# A minibinder against a bacterial AMP-binding enzyme domain

The target was a bacterial protein containing an AMP-binding enzyme C-terminal domain, and the sequence used may represent just one domain of it. The binding site spanned helical, strand and loop segments and mixed nonpolar surface with charged side chains.

Target sequence: MYTGDIGVVDEDGFLSIVDRKKDVIITGGFNVYPKEVDEVLYEHPKILEACTIGVPDDYRGETVKAYVVLKPGETVTAEEVIAFCREKLSPYKVPRQVAFISEMPKSAVGKILRRELRDMEMKRKSNASQGAEKTAAAAN

The starting design, a helical minibinder of 78 residues: PREKLRRLLLEFERFFIRLAEKNPDDAAWIAYLRAIENRDIVEILEVFAKLVEENPEFEREYEEMKEKGEEVLEELRQ

Modelled complex:
Amino acid sequence: MYTGDIGVVDEDGFLSIVDRKKDVIITGGFNVYPKEVDEVLYEHPKILEACTIGVPDDYRGETVKAYVVLKPGETVTAEEVIAFCREKLSPYKVPRQVAFISEMPKSAVGKILRRELRDMEMKRKSNASQGAEKTAAAAN
Amino acid sequence: PREKLRRLLLEFERFFIRLAEKNPDDAAWIAYLRAIENRDIVEILEVFAKLVEENPEFEREYEEMKEKGEEVLEELRQ
Repeated sequence: MYTGDIGVVDEDGFLSIVDRKKDVIITGGFNVYPKEVDEVLYEHPKILEACTIGVPDDYRGETVKAYVVLKPGETVTAEEVIAFCREKLSPYKVPRQVAFISEMPKSAVGKILRRELRDMEMKRKSNASQGAEKTAAAAN
Repeated sequence: PREKLRRLLLEFERFFIRLAEKNPDDAAWIAYLRAIENRDIVEILEVFAKLVEENPEFEREYEEMKEKGEEVLEELRQ
């Protein structure tokens, strides 16, 4: 596979395509772009920050998980966040999991670090496996 | 048997996505999400049955999902 070598010749177009390919979530054979989901999440009046990632899933390959930081003093359920997304996104793009965290992991320049979110997710799954139980995943 | 379950759950997810384009209510989504996460074939089929009552064009495909689900449930008992 060779297509999309550098992908930066037409900065806006190529750069955008390469970014989408690197970040794309493939769930059940569908392509979901995290930025599209994130843009919808930022429209929610109670959400301060959001970052969507693909996490490993036994039969989908990956599933869509949204990490959400709420505005101070706000409360919302995962089900309410999912319902908000349902009204704005095609069904296959809607997050299956939502996790609420107190702050986003960020680089020194303020960039949200998706890799650290994935590491957090891998730790959660490892702990749940040691508990050998039904995990009340972010869907709660 | 476990691989068969995984393939079934993928078929269920794809069928649900098509049903969900008919814009089911919040309760149906929540019930589906809980049932699929728990791999509860019976509950998933119950959600499908309710959605299909409102969308009869899916009746034949629902019967196929039901037959496959019952087959997997029988094999899991063995």

Every structure and binding outcome here was computed, not measured.

In the starting model, the binder's helix 1 ran from the target's Y59 and R60, past G28 and F30, to P91 and Y92. Helix 2 lay against the target's E79, I82, R86, V94 and R96, and the loop after it reached D58. A script chose the mutations, all in the binder, and each variant was built from and compared with the incumbent, the best design up to that point.

## Helix 2 and the periphery

The first variant, D26T, ranked about level with the starting design. D26, in helix 2, had formed a salt bridge with the target's R86. Threonine gave that up and packed against the target's A83, while the backbone of binder A20 gained a hydrogen bond to R86. These changes may have offset each other, and the mutation was not kept.

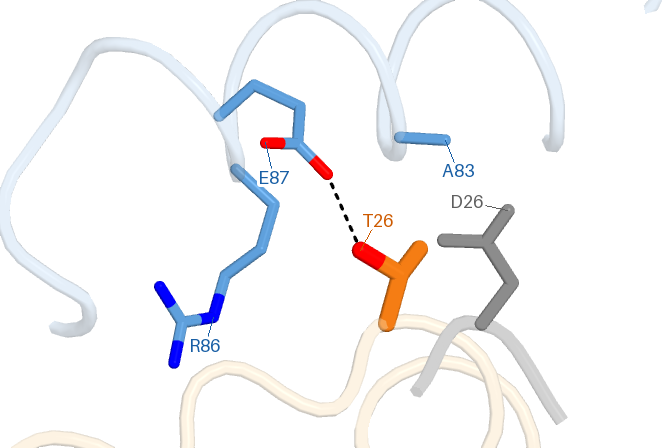
D26T with the target's A83, R86 and E87, showing the old side chain in gray, the new one in orange and target residues in blue. In every panel, a dashed line is a polar contact in that particular model; the text counts only contacts that most of the models share.

L76M left predicted affinity essentially unchanged. Neither leucine nor methionine at this helix 4 position made lasting contact with the target. Binder L33 stopped packing against the target's R96, at no evident cost, and the starting design remained the incumbent.

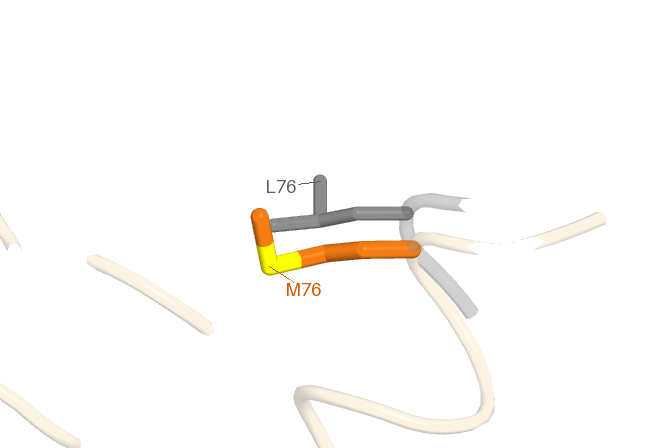
L76M, with no target residue near enough to be drawn.

Together, R2K, E37V and R39W were predicted to weaken binding greatly, and the variant could not be placed reliably on the target. Of the original residues, only R39, in the loop after helix 2, had a steady partner, the target's D58. Tryptophan cannot replace that salt bridge, which offered one explanation, although the other two mutations may have contributed.

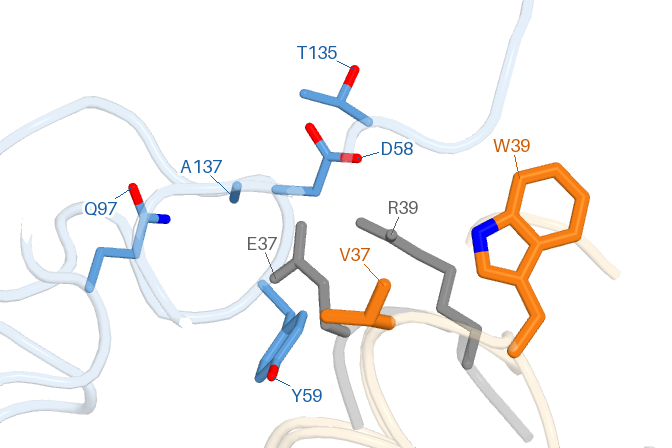
R39W and E37V overlaid on the earlier design's pose, with the target's D58, Y59, Q97, T135 and A137.

On its own, E37G ranked lower and also left the binding pose uncertain. E37 had no persistent target contact, so the contacts did not explain the result. Both glycine and the valine tried before it favor helices less than glutamate does, so the cost may have been to helix 2 itself.

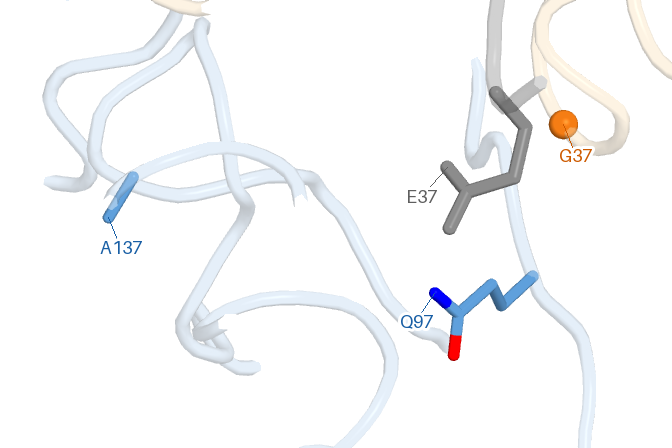
E37G with the target's Q97 and A137.

## The binding face of helix 1

With I17M, predicted affinity fell. I17 had packed against the target's aromatic F30 and Y92, and methionine kept both while also reaching P91. The wider reach was no benefit, perhaps because a compact, branched side chain fitted this surface better than a long, flexible one.

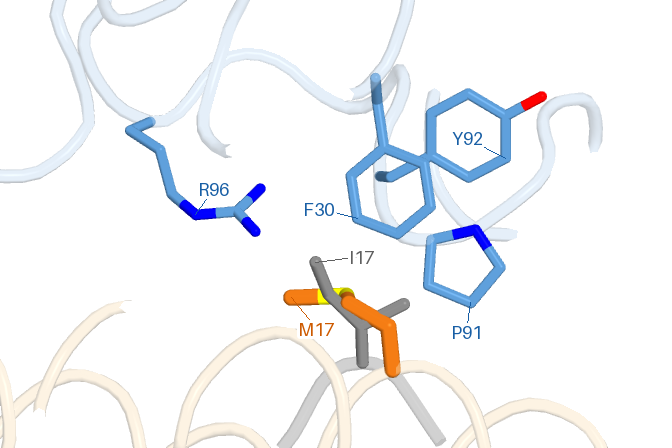
I17M with the target's F30, P91, Y92 and R96.

The E13L variant was predicted to bind much more weakly. E13 had packed against the target's R60 and formed salt bridges with R60 and R96, whereas the leucine variant had no dependable pose. A hydrocarbon side chain cannot balance neighboring arginines, which suggested that this spot needed a negative charge.

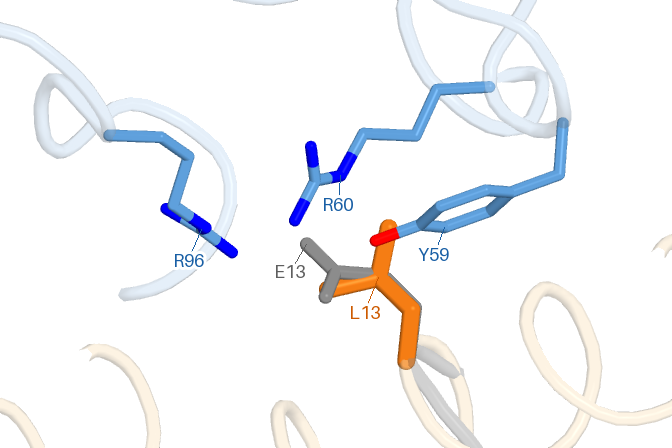
E13L superimposed on the earlier design's pose, with the target's Y59, R60 and R96.

R14G ranked far lower, again without a well-defined complex. R14 had made a hydrogen bond to the backbone of the target's G28. Glycine removed the side chain and probably loosened helix 1 as well, and the two effects could not be separated.

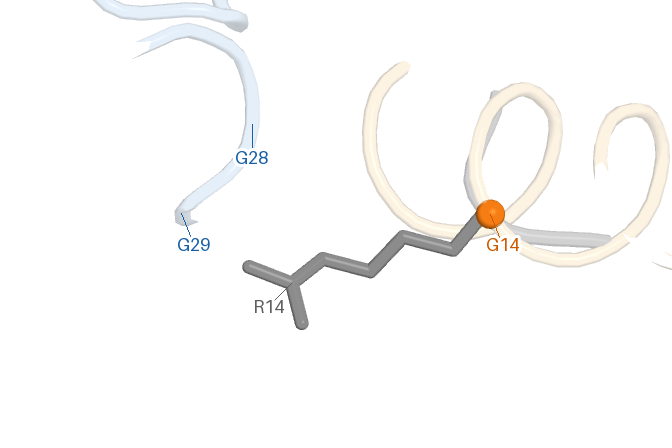
R14G placed on the earlier design's pose, with the target's G28 and G29.

Predicted affinity fell steeply for the combination of E13Q, R14L and I17A, whose position on the target was unresolved. Glutamine lacked the charge that had paired with the target's R60 and R96, leucine had no side-chain donor for G28, and alanine offered little bulk to F30 and Y92. Any of these could have mattered. The starting design was still the incumbent.

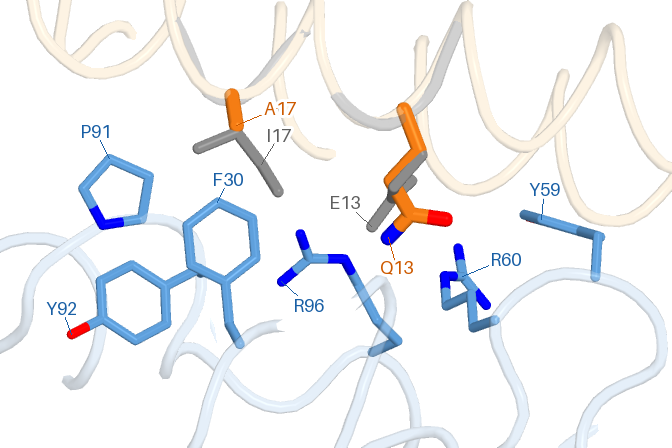
E13Q and I17A overlaid on the earlier design's pose, with the target's F30, Y59, R60, P91, Y92 and R96.

## Around the target's R86 and Y59

W29F was predicted to strengthen binding greatly and became the incumbent. In helix 2, W29 had packed against the target's R86, P91, V94 and R96. Phenylalanine kept R86, P91 and V94 but exchanged R96 for I82. The backbone of binder A20 also gained a hydrogen bond to R86, while binder D26 lost its salt bridge to that arginine. The smaller, wholly nonpolar ring probably sat more snugly among the target's aliphatic side chains.

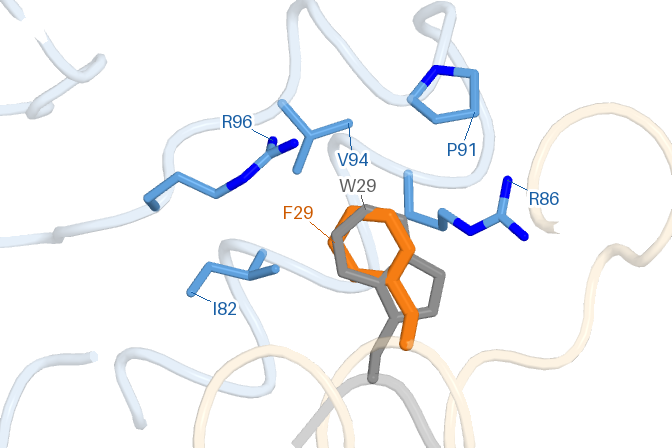
W29F with the target's I82, R86, P91, V94 and R96.

Adding E13D, D26T and A27E gave a variant that ranked higher still, and all three were carried forward. D13 preserved the salt bridges to the target's R60 and R96, and packed against Y59 in place of R60. In the W29F design, D26 had sat near the like-charged E87 of the target; T26 removed that charge and packed against A83. Position 27 made no steady contact before or after. Elsewhere, binder I17 gained packing against P91, L10 lost its contact with G28, and N23 lost a backbone hydrogen bond to R86.

Relief of the repulsion near E87 was plausible, and would explain why D26T had been neutral when it cost a salt bridge. No single mutation could be credited, however, since none was tested alone in this background.

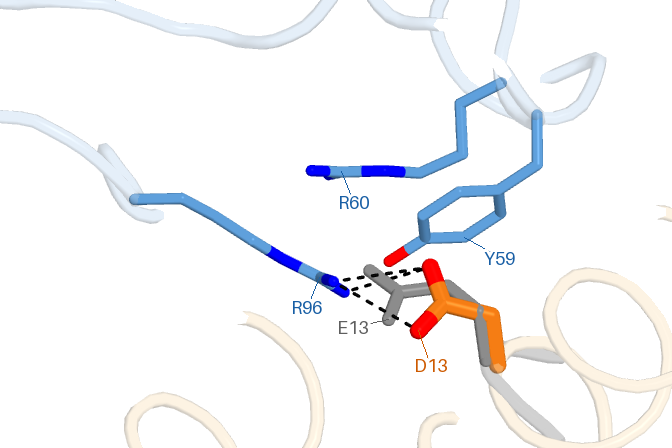
E13D with the target's Y59, R60 and R96.

The L9Q variant ranked far below this new incumbent. L9, in helix 1, had packed against the target's Y59, and with glutamine no trustworthy pose emerged. A polar amide was probably a poor substitute for leucine against the tyrosine ring.

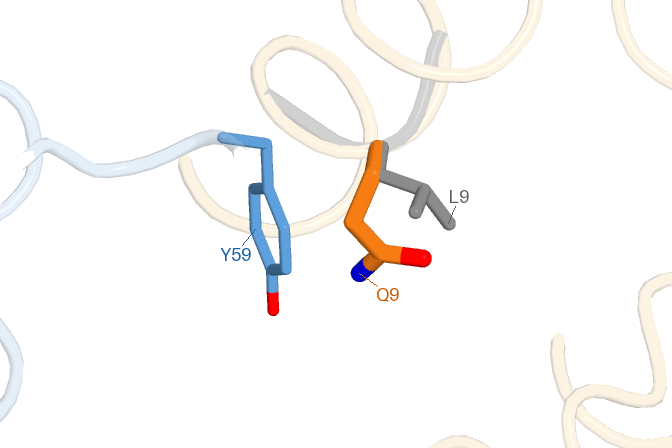
L9Q superimposed on the earlier design's pose, with the target's Y59.

Tried again in this background, L76M made no appreciable difference to the ranking. The position still had no stable contact with the target, and leucine stayed.

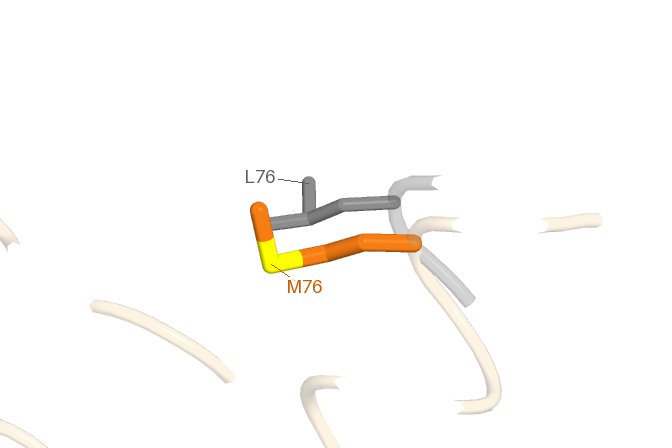
L76M, with no target residue within drawing range.

## The flanks of the interface

A variant carrying A20G, E21K and R39V was predicted to bind far more weakly. In helix 1, A20 and E21 had both packed against the target's P91. G20 kept the backbone hydrogen bond to R86 but lost the packing, K21 only grazed P91 and Y92, and binder I17 lost P91 too. At the other end of the site, V39 retained neither the salt bridge to the target's D58 nor the packing against Y59. With both ends disturbed, the loss could not be assigned to one mutation.

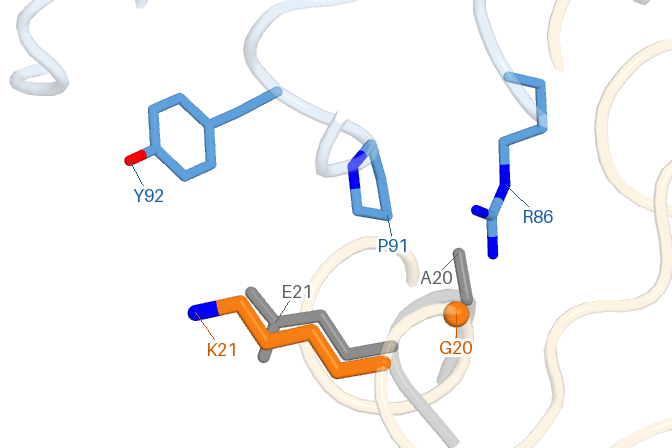
A20G and E21K with the target's R86, P91 and Y92.

Predicted affinity held about steady with I30L. Leucine packed against the target's E79 and I82 as isoleucine had, while binder N23 regained its backbone hydrogen bond to R86 and L33 lost contact with I82. This helix 2 position seemed to accept either shape, and the incumbent kept I30.

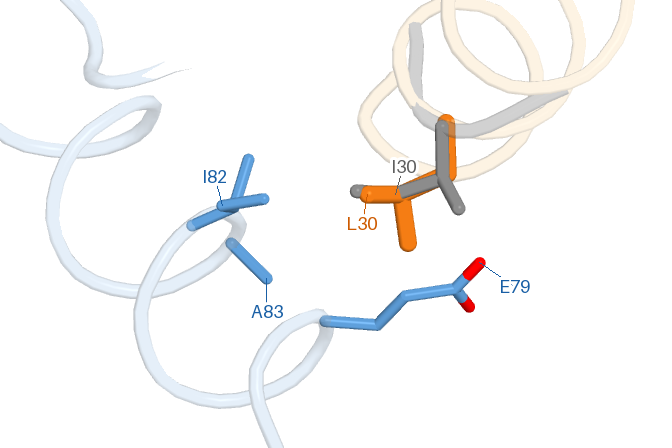
I30L with the target's E79, I82 and A83.

R6E, N23Q and R39M together ranked lower. R6, in helix 1, had packed against the target's D58 and Y59, whereas glutamate put a negative charge beside D58. M39 lost the arginine's contacts with both residues, and binder D13 no longer packed against Y59. Loop position 23 merely brushed the target's R86 either way. The likeliest reading was that the acidic D58 had lost its positive neighbors and acquired a repulsive one, though no mutation was isolated.

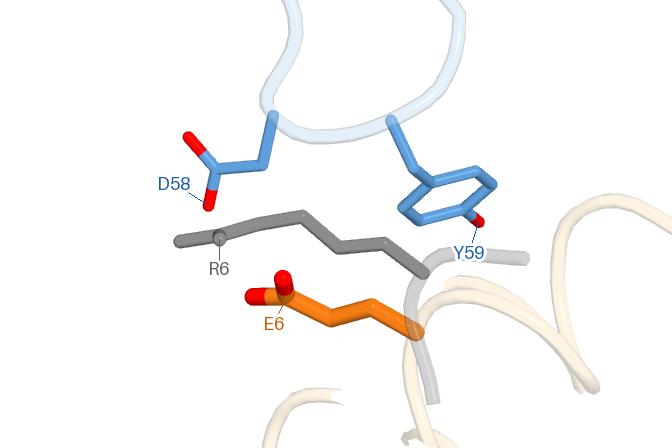
R6E with the target's D58 and Y59.

Combining A20V, E21V and L33R was predicted to weaken binding sharply, and yielded no reliable complex. L33, in helix 2, had packed against the target's I82 and R96, so arginine would have brought a positive charge to a nonpolar contact beside another arginine. The valines, less suited to a helix, may also have disturbed the fit that A20 and E21 had made with the target's P91. Their separate costs remained unknown.

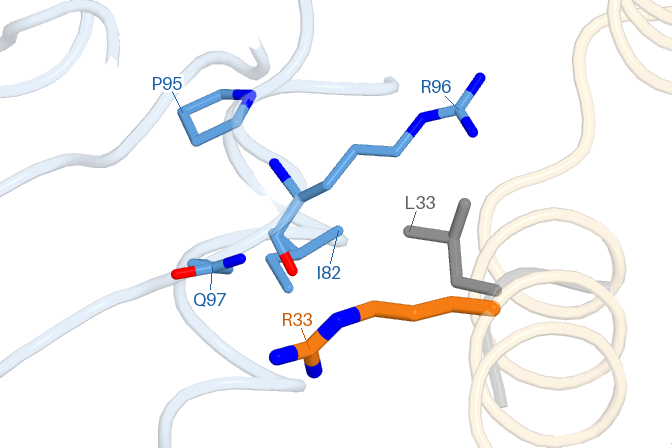
L33R laid over the earlier design's pose, with the target's I82, P95, R96 and Q97.

## The interface as a whole

The best design overall carried W29F, E13D, D26T and A27E. It ranked far higher than the starting design, and its interface was predicted with confidence.

Final sequence: PREKLRRLLLEFDRFFIRLAEKNPDTEAFIAYLRAIENRDIVEILEVFAKLVEENPEFEREYEEMKEKGEEVLEELRQ

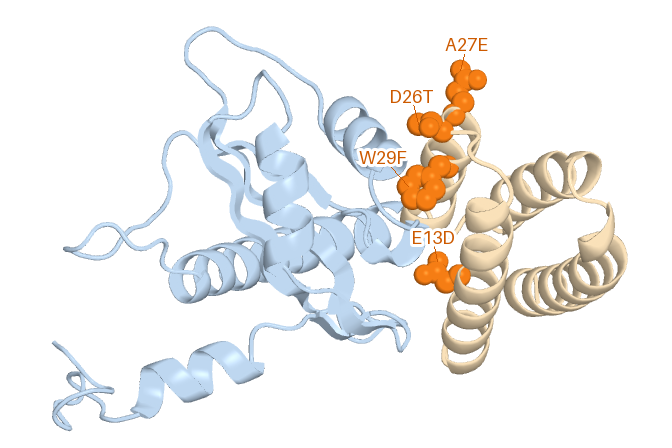
The final complex, with the target in pale blue, the binder in pale orange and side chains that differ from the start as orange spheres.

The predictions favored a nonpolar center on the binder. Phenylalanine suited position 29 better than tryptophan, against the target's I82, R86, P91 and V94. Isoleucine was preferred to methionine at 17, against F30 and Y92, and leucine to glutamine at 9, against Y59. Position 30 took isoleucine or leucine. A20, E21 and L33 completed the packing, though they were changed only in groups.

Around that center, the predictions favored complementary charge: an acidic residue at binder position 13 for the target's R60 and R96 and, on evidence from combined mutations, arginines at 6 and 39 near D58. In the final model, binder R34 also paired with the target's E79, and neutral T26 rested on A83. The changes to avoid were removing the charge at 13, making 9 polar, putting glycine at helical positions 14 or 37, and probably placing like charges beside the target's D58, E87 or R96.